# Antibody substitutions against a Brucella cupin-domain protein, one candidate at a time

The target is a cupin domain-containing protein from Brucella, possibly one domain of a longer chain. The binder is an antibody Fv, a heavy-chain and a light-chain variable domain. Each candidate was made from the best design so far, which I call the reference. Everything here, structures and binding outcomes alike, was computed from modeled complexes; nothing was measured.

Target sequence: MTDMELQIGGVIEAPGFRGTVLGCLEAGAVVIEAEINGEIEAHVSHNTEVAVLLSGCMRVVMQGEERLFRVGEFVIIPKGVEHAVVAEIPSRLLLIGAMD

Starting antibody, heavy chain then light chain: VH: DVQLQESGPSLVKPSQTLSLTCSVTGDTIKYFSWSWIRKFPGNRLEYMGYVRGRRPPVYNPSLKSRISITRDTSKNQYYLDLNSVTTEDTATYYCANLVLDYWGQGTLVTVSA VL: DIVLTQSPATLSVTPGNSVSLSCRASQSISDELHWYQQKSHESPRLLIKYASTRMSGIPSRFRGRGRGTRFRLSINSVETEDFGMYFCQQSDDNPLTFGGGTKLEIK

This is the structural model for those sequences.
């Protein structure tokens, strides 16, 4: 994750991922609307985050398990857990948490 | 449960390439990042680098000219190649996941003429 | 590279007494400091992640604290099984680095 000052309207891009900051919360947490497609390379979250699926579908792989998520479902990704996401079709999600 | 096991030669001659394999069971290596670490005589640990999905591996700059870490997802294995070894490369070599909470048992590699 | 300096290098203790191990980083690493135990002929074992979070199965006598550049690992009422090497490790910047270790030995 490149060092970037996160402000409302800011864009975060990586292979398979494009996120736009929608809002800022207390304690440095942000709300991001993200578009995902294909394989998003595994990474370790430095803060606990919540991902809510808004459209499409996604698989989340972490802690030895793979779970399919459908629209309206969510996952909590604990701090320090390496996780990967695969979007079989173009998908949108809401991310809540600190992004570094 | 995830398990990692190192394999390879225990003795390598100076100037040769040290090549090790880490076999992973209990989880696929496809999505995650996988590390090599070594422990020198005298209990000094050195993080060597890690391999990940489609992005380039990340190497310790002190080793960058000599190290290659690769993987084979079909065999669920990843590999260490360390070129041009000297006796200073004598160490116990460990494979581990990126967050270093799963470790192999370690394999001692001696570099000696 | 971020240098981690552990002190003391060796700590001799009678079982039942408490000890504290120090790790100092050459720059701020926020809470990105992790503690490992390594006993003879074993692989390192992660005890505490992110300065203060004990891993599952680690006894409560192990406690970590710190943020920024100064970190400590406390072991209350040391047991005979606790003797061995202890390493700190940072994950704030590549390359990941380890401290030089503290040997905990019986007095």
């Amino acid at each position: 994750m490149t060092d970037m000052e996160l402000q409302i309207g800011g864009v975060i891009e990586a292979p398979g991922f494009r996120g736009t900051v929608l809002g800022c919360l207390e304690a440095g947490a942000v709300v991001i609307e993200a578009e995902i497609n294909g394989e998003i390379e595994a990474h370790v979250s430095h803060n606990t985050e919540v991902a809510v699926l808004l459209s499409g579908c996604m698989r989340v792989v972490m802690q030895g398990e793979e779970r399919l998520f459908r629209v309206g479902e969510f996952v909590i990704i604990p701090k320090g857990v390496e996780h990967a996401v695969v979007a079989e079709i173009p998908s949108r999600l809401l991310l809540i948490g600190a992004m570094d | 449960d995830v398990q990692l096991q190192e394999s390879g030669p225990s003795l390598v001659k100076p100037s040769q390439t040290l090549s090790l394999t880490c076999s992973v069971t209990g989880d696929t290596i496809k999505y995650f990042s996988w590390s090599w670490i070594r422990k020198f005589p005298g209990n000094r640990l050195e993080y060597m680098g890690y391999v990940r999905g489609r992005r380039p591996p990340v190497y310790n700059p002190s080793l960058k000219s000599r190290i290659s870490i690769t993987r084979d997802t079909s065999k669920n294995q990843y590999y260490l190649d360390l070129n041009s070894v000297t006796t200073e490369d004598t160490a116990t070599y460990y494979c581990a996941n990126l967050v270093l909470d799963y470790w192999g048992q370690g394999t001692l590699v001696t570099v000696s003429a | 590279d971020i240098v981690l300096t552990q002190s003391p290098a060796t700590l001799s203790v009678t079982p039942g007494n408490s000890v504290s191990l120090s790790c100092r980083a050459s720059q701020s690493i926020s809470d990105e400091l992790h503690w490992y135990q390594q006993k003879s002929h074993e692989s390192p074992r992660l005890l505490i992640k992110y300065a203060s979070t004990r891993m599952s199965g680690i006894p409560s006598r192990f406690r970590g604290r710190g943020r920024g550049t100064r970190f400590r690992l406390s072991i209350n009422s040391v047991e005979t099984e606790d003797f061995g090497m202890y390493f700190c490790q940072q994950s704030d910047d590549n390359p990941l680095t380890f401290g030089g270790g503290t040997k905990l030995e019986i007095k």

Residues are counted straight along each chain, not in an antibody numbering scheme. The site in question spans target strands carrying V44, V61, M62, E82 and V86, plus loops carrying E39, E41 and Q63. It mixes acidic side chains with oily ones, and K79 adds a positive charge nearby. The starting antibody had no modeled placement on the target that could be trusted, so its contacts can't be described.

## 1. Heavy-chain S33→I and light-chain D31→E

With heavy-chain S33→I and light-chain D31→E on the binder, predicted binding was down versus the reference, and the starting antibody stayed in place. S33 sits in the first heavy-chain loop, where a small polar side chain became a bulky oily one. D31 sits in the first light-chain loop, and its replacement keeps the negative charge on a slightly longer side chain. Neither version had a trustworthy pose, so contacts can't explain the drop or divide it between the two substitutions.

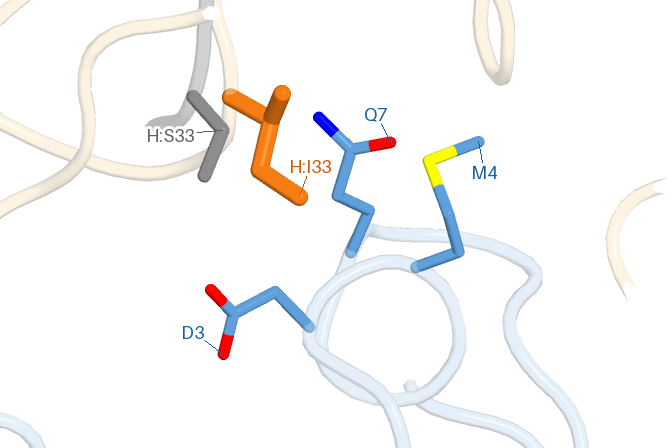
Heavy-chain S33→I, old side chain gray and new one orange, with the old binder laid onto the new pose and target residues D3, M4 and Q7 in blue. Only one of the repeated predictions is pictured each time, with dashes for its possible hydrogen bonds; only those that persist from model to model count as bonds in the text.

## 2. Heavy-chain G53→N and R55→Y

G53→N and R55→Y in the heavy chain made a likely far better binder than the reference, by prediction, and both were carried forward. The two positions sit in the second heavy-chain loop. There was no reliable earlier pose to compare with, but the new one was clear. N53 hydrogen-bonded to target E39, and its backbone hydrogen-bonded to E41. Y55 lay against P15 and E41. A likely contributor is that asparagine brings a polar side chain that glycine lacks, though the pair was tested together and can't be separated.

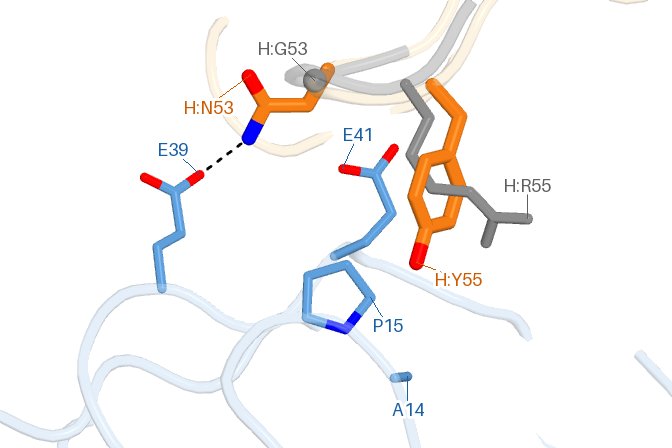
Heavy-chain R55→Y and G53→N beside target residues A14, P15, E39 and E41.

## 3. Heavy-chain F32→L, N53→K and V99→A

The F32→L, N53→K and V99→A substitutions, all in the heavy chain, were predicted to compromise affinity for the target, so the reference was kept. In the first loop, L32 still covered V61, M62, Q63 and E82, as F32 had, and also reached H83. In the second, K53 swapped the asparagine's hydrogen bonds for a salt bridge with E39. In the third, V99 had rested on target V44, while A99 made only a marginal contact with G80. The shorter alanine side chain may explain that lost contact, but the trio doesn't show which change caused the drop.

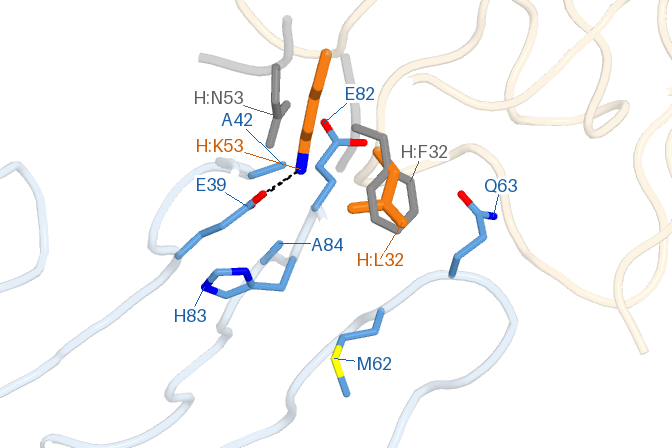
Heavy-chain F32→L and N53→K near target residues E39, A42, M62, Q63, E82, H83 and A84.

## 4. Heavy-chain Y31→W, W34→S and N53→P

Predicted affinity of the binder for the target following heavy-chain Y31→W, W34→S and N53→P, with the reference for comparison, decreased sharply. The reference stayed. In it, Y31 lay against E39, V61 and A84, W34 made slight contact with Q63, and N53 held E39 and E41 through hydrogen bonds. The new version had no reliable pose, so its replacement contacts are unknown. Proline can't offer the side-chain hydrogen bond that asparagine gave E39, which may have hurt, but three simultaneous changes leave the main cause open.

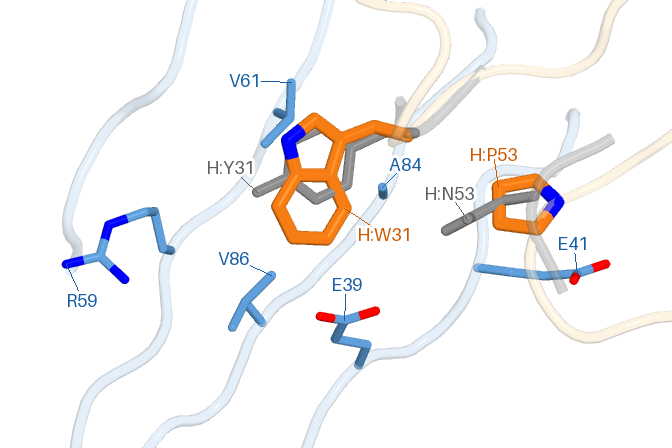
Heavy-chain Y31→W and N53→P near target residues E39, E41, R59, V61, A84 and V86.

## 5. Heavy-chain K30→R, F32→L and N53→K

Carrying K30→R, F32→L and N53→K in the heavy chain, the binder was predicted to bind better than the reference, and it became the new one. F32→L and N53→K had already appeared together in candidate 3, alongside V99→A. Here L32 touched M62, Q63, E82 and H83, and K53 again formed a salt bridge with E39. R30 itself had no steady contact, where K30 had only grazed E39. Elsewhere, D27 gained a hydrogen bond to Q63 and W34 settled against Q63. The split between the two candidates suggests that V99→A hurt, K30→R helped, or both; the contacts don't decide it.

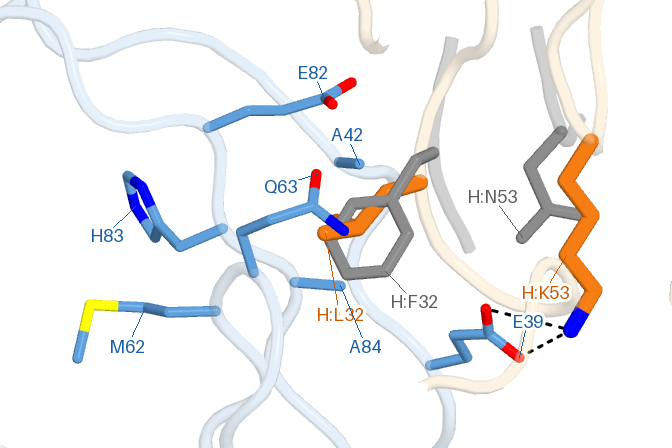
Heavy-chain F32→L and N53→K near target residues E39, A42, M62, Q63, E82, H83 and A84.

## 6. Heavy-chain L32→V and S33→N

With heavy-chain L32→V and S33→N on the binder, predicted binding was far down versus the reference, which was retained. L32 had covered M62, Q63, E82 and H83. Its neighbor S33 had hydrogen-bonded to E82 through both its side chain and its backbone. No dependable pose remained afterwards. Valine is shorter than leucine and may fill the space over M62 less well, while asparagine is larger than serine. Either could matter, and the pair doesn't tell them apart.

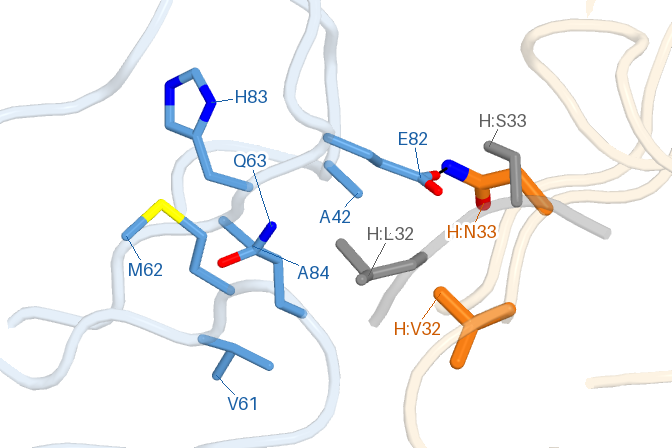
Heavy-chain L32→V and S33→N near target residues A42, V61, M62, Q63, E82, H83 and A84.

## 7. Heavy-chain K53→N and Y55→A

K53→N and Y55→A in the heavy chain made a likely better binder than the reference, by prediction, and both were carried forward. N53 gave up the lysine's salt bridge with E39 but restored the side-chain hydrogen bond to E39 and the backbone one to E41. A55, far smaller than tyrosine, still touched E41 and added a backbone hydrogen bond to it. R30 now formed a salt bridge with E39, and R52 rested on E41, while N97 lost its packing against Q63. One plausible reading is that the smaller residue at 55 allows a closer approach to E41, but the two substitutions weren't separated.

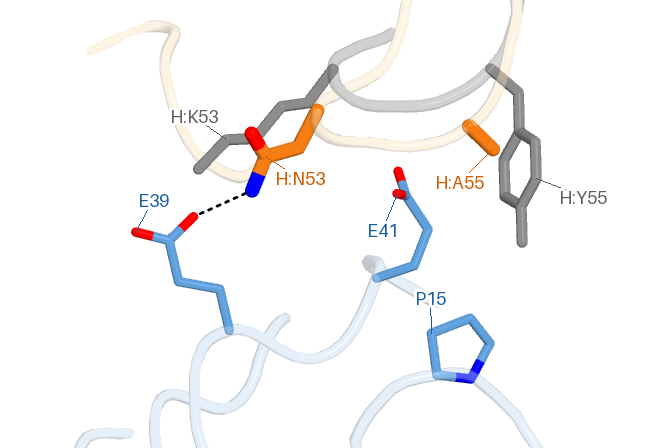
Heavy-chain K53→N and Y55→A beside target residues P15, E39 and E41.

## 8. Heavy-chain Y31→V, S33→E and N53→K

The Y31→V, S33→E and N53→K substitutions in the heavy chain were predicted to compromise affinity for the target severely, and the reference stayed. There, Y31 lay against E39, V61 and V86, S33 hydrogen-bonded to E82, and N53 hydrogen-bonded to E39 and E41. The altered binder had no trustworthy pose. The likeliest problem is E33, since it puts a negative charge where the serine had met the acidic E82. Losing the aromatic ring at 31 may have added to it.

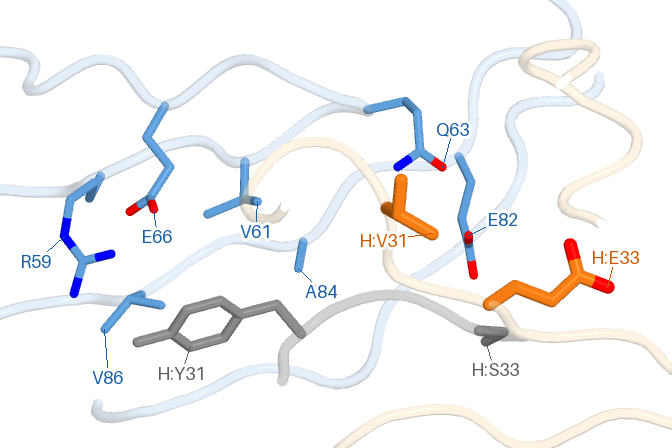
Heavy-chain Y31→V and S33→E, the variant laid onto the earlier design's pose, with target residues R59, V61, Q63, E66, E82, A84 and V86.

## 9. Heavy-chain Y31→F and S33→H

Predicted affinity of the binder for the target following heavy-chain Y31→F and S33→H, with the reference for comparison, was about maintained. The reference was not replaced. F31 kept the same neighbors as Y31, namely E39, V61 and V86, so the tyrosine's hydroxyl seems dispensable here. H33 kept the backbone hydrogen bond to E82, lost the side-chain one, and gained a hydrogen bond to E41 plus contact with A42. V99 let go of V44. These gains and losses may roughly cancel.

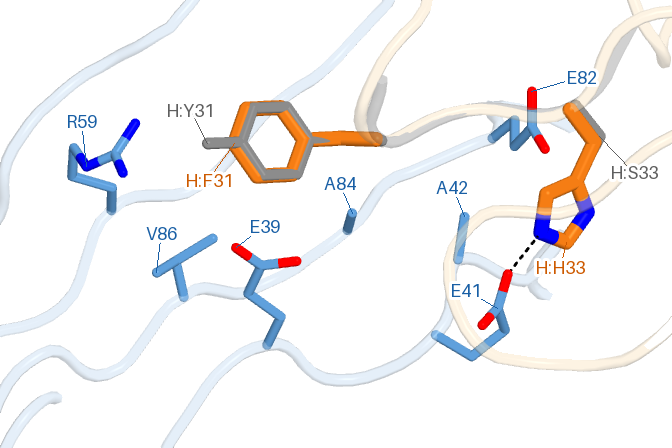
Heavy-chain Y31→F and S33→H near target residues E39, E41, A42, R59, E82, A84 and V86.

## 10. Heavy-chain S33→D and Y102→F

Carrying S33→D and Y102→F in the heavy chain, the binder was predicted to bind worse than the reference, which stayed. D33 kept its backbone hydrogen bond to E82, but its negative charge sat close to both E41 and E82. Repulsion there is the probable reason for the drop. F102, in the third loop, still rested on Q63 as Y102 had, so its contacts give no sign of harm. R52 also lost its packing against E41.

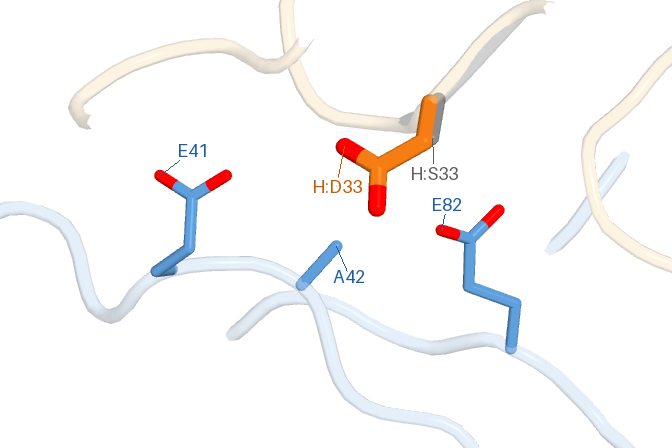
Heavy-chain S33→D beside target residues E41, A42 and E82.

## 11. Heavy-chain W34→M and R52→V

With heavy-chain W34→M and R52→V on the binder, predicted binding was far down versus the reference, so neither was kept. W34 had lain against Q63, and R52, in the second loop, against E41. The new binder had no reliable pose. Valine removes a positive charge beside an acidic residue, and methionine removes a broad aromatic surface. Both losses fit the result, and their shares are unknown.

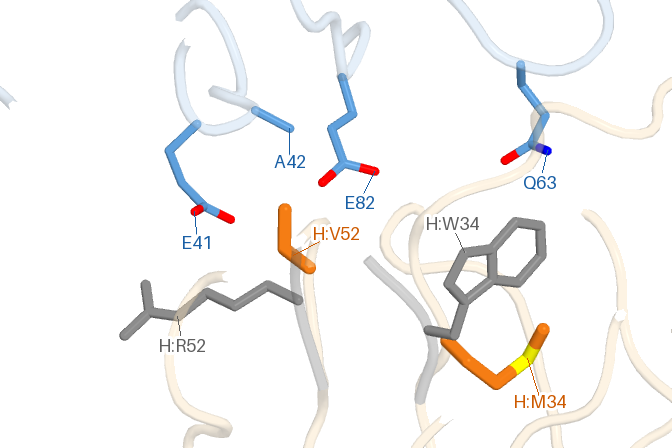
Heavy-chain R52→V and W34→M, the variant laid onto the earlier design's pose, with target residues E41, A42, Q63 and E82.

## 12. Heavy-chain L32→F and R54→K

L32→F and R54→K in the heavy chain made a likely poorer binder than the reference, by prediction, and the reference held. F32 touched V61, M62, Q63 and E82 but no longer H83. K54 did well on paper: it kept its contact with E39 and its backbone hydrogen bond to E41, and its side chain added a hydrogen bond to the backbone of E39. Meanwhile D27 lost its contacts with Q63 and G64, and Y31 traded V86 for A84. The bulkier ring at 32 may have shifted the loop, though that is only an inference.

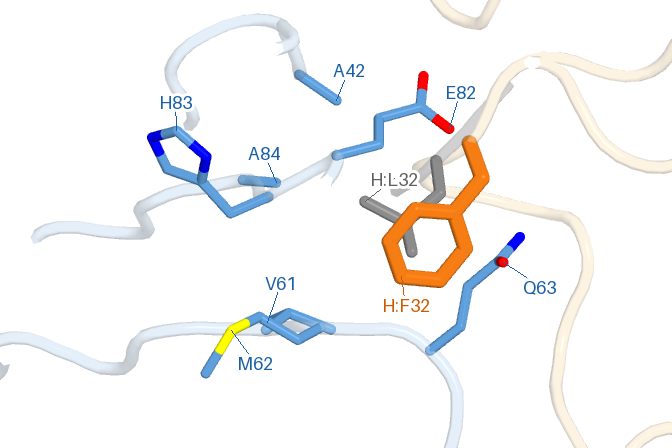
Heavy-chain L32→F near target residues A42, V61, M62, Q63, E82, H83 and A84.

## 13. Heavy-chain W34→V and N53→K

The W34→V and N53→K substitutions in the heavy chain were predicted to compromise affinity for the target badly, and the reference was kept. W34 had rested on Q63, while N53 had hydrogen-bonded to E39 and E41. No dependable pose survived. Lysine at 53 had been tolerated in candidate 5, with W34 present, so the loss of the large aromatic side chain is the likelier culprit.

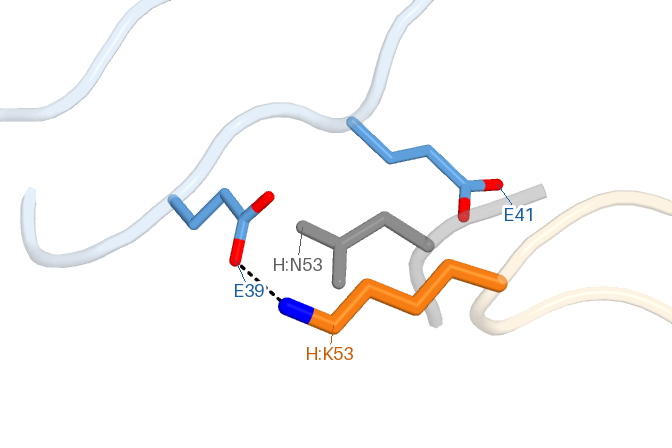
Heavy-chain N53→K beside target residues E39 and E41.

## 14. Heavy-chain Y31→H and A55→F

Predicted affinity of the binder for the target following heavy-chain Y31→H and A55→F, with the reference for comparison, decreased. The reference stayed. H31 hydrogen-bonded to E39 and still touched V61, but lost V86. F55 kept its contact with E41 without the backbone hydrogen bond A55 had made. N53 also lost its backbone bond to E41, and R30 its salt bridge with E39, while R52 gained a salt bridge with E41. The bulk of phenylalanine may have disturbed this loop, but Y31→H could share the blame.

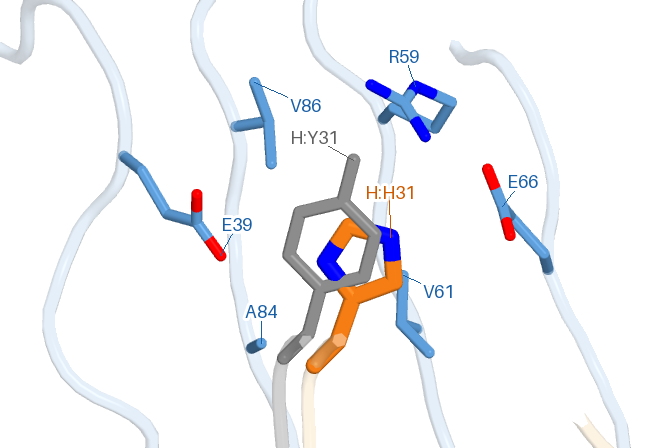
Heavy-chain Y31→H near target residues E39, R59, V61, E66, A84 and V86.

## 15. Heavy-chain Y31→H and light-chain D31→Q

Carrying heavy-chain Y31→H and light-chain D31→Q, the binder was predicted to bind worse than the reference, which stayed in place. H31 again gained a hydrogen bond to E39 and lost V86. On the light chain, D31 had formed a salt bridge with target K79; the uncharged Q31 made no steady contact. Losing that charge pair is a plausible cause, but histidine was present too. Heavy-chain R52 also lost its packing against E41.

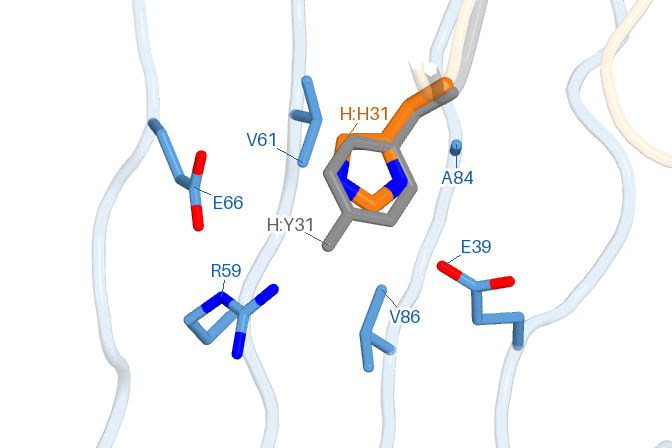
Heavy-chain Y31→H near target residues E39, R59, V61, E66, A84 and V86.

## The best design and what this target wants

The best design overall was the one from candidate 7, predicted to bind far better than the start. It differs from the starting antibody by heavy-chain K30→R, F32→L, G53→N and R55→A.

Final antibody, heavy chain then light chain: VH: DVQLQESGPSLVKPSQTLSLTCSVTGDTIRYLSWSWIRKFPGNRLEYMGYVRNRAPPVYNPSLKSRISITRDTSKNQYYLDLNSVTTEDTATYYCANLVLDYWGQGTLVTVSA VL: DIVLTQSPATLSVTPGNSVSLSCRASQSISDELHWYQQKSHESPRLLIKYASTRMSGIPSRFRGRGRGTRFRLSINSVETEDFGMYFCQQSDDNPLTFGGGTKLEIK

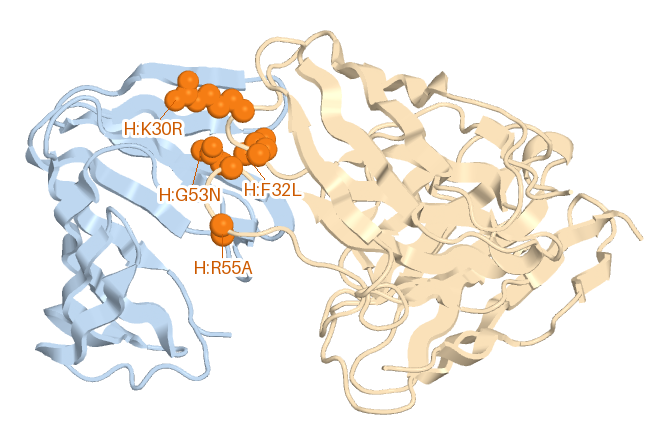
The whole final complex, target pale blue and binder pale orange, with side chains that differ from the start shown as orange spheres.

The predictions favor a binder that answers the target's acidic patch with hydrogen bonds and positive charge, and its oily strands with well-fitted bulk. In the first heavy-chain loop, R30 pairs with E39, and 31 favors a phenol or phenyl ring over V61 and V86; histidine came out lower in both pairings. Leucine suits 32, beside M62. Position 33 favors serine, with histidine a possible alternative, but aspartate and glutamate look risky so near E41 and E82. Keep W34 against Q63: every design without it fell far, though always with other changes.

In the second loop, R52 and R54 lie along E39 and E41. N53 is favored, while lysine there gave mixed results depending on its partners. A small residue at 55 looks better than a large aromatic one, with the caveat that it was never tested alone. V99 reaches V44 and is probably worth keeping. On the light chain, D31 is the sensible match for K79. Above all, avoid adding negative charge opposite the glutamates.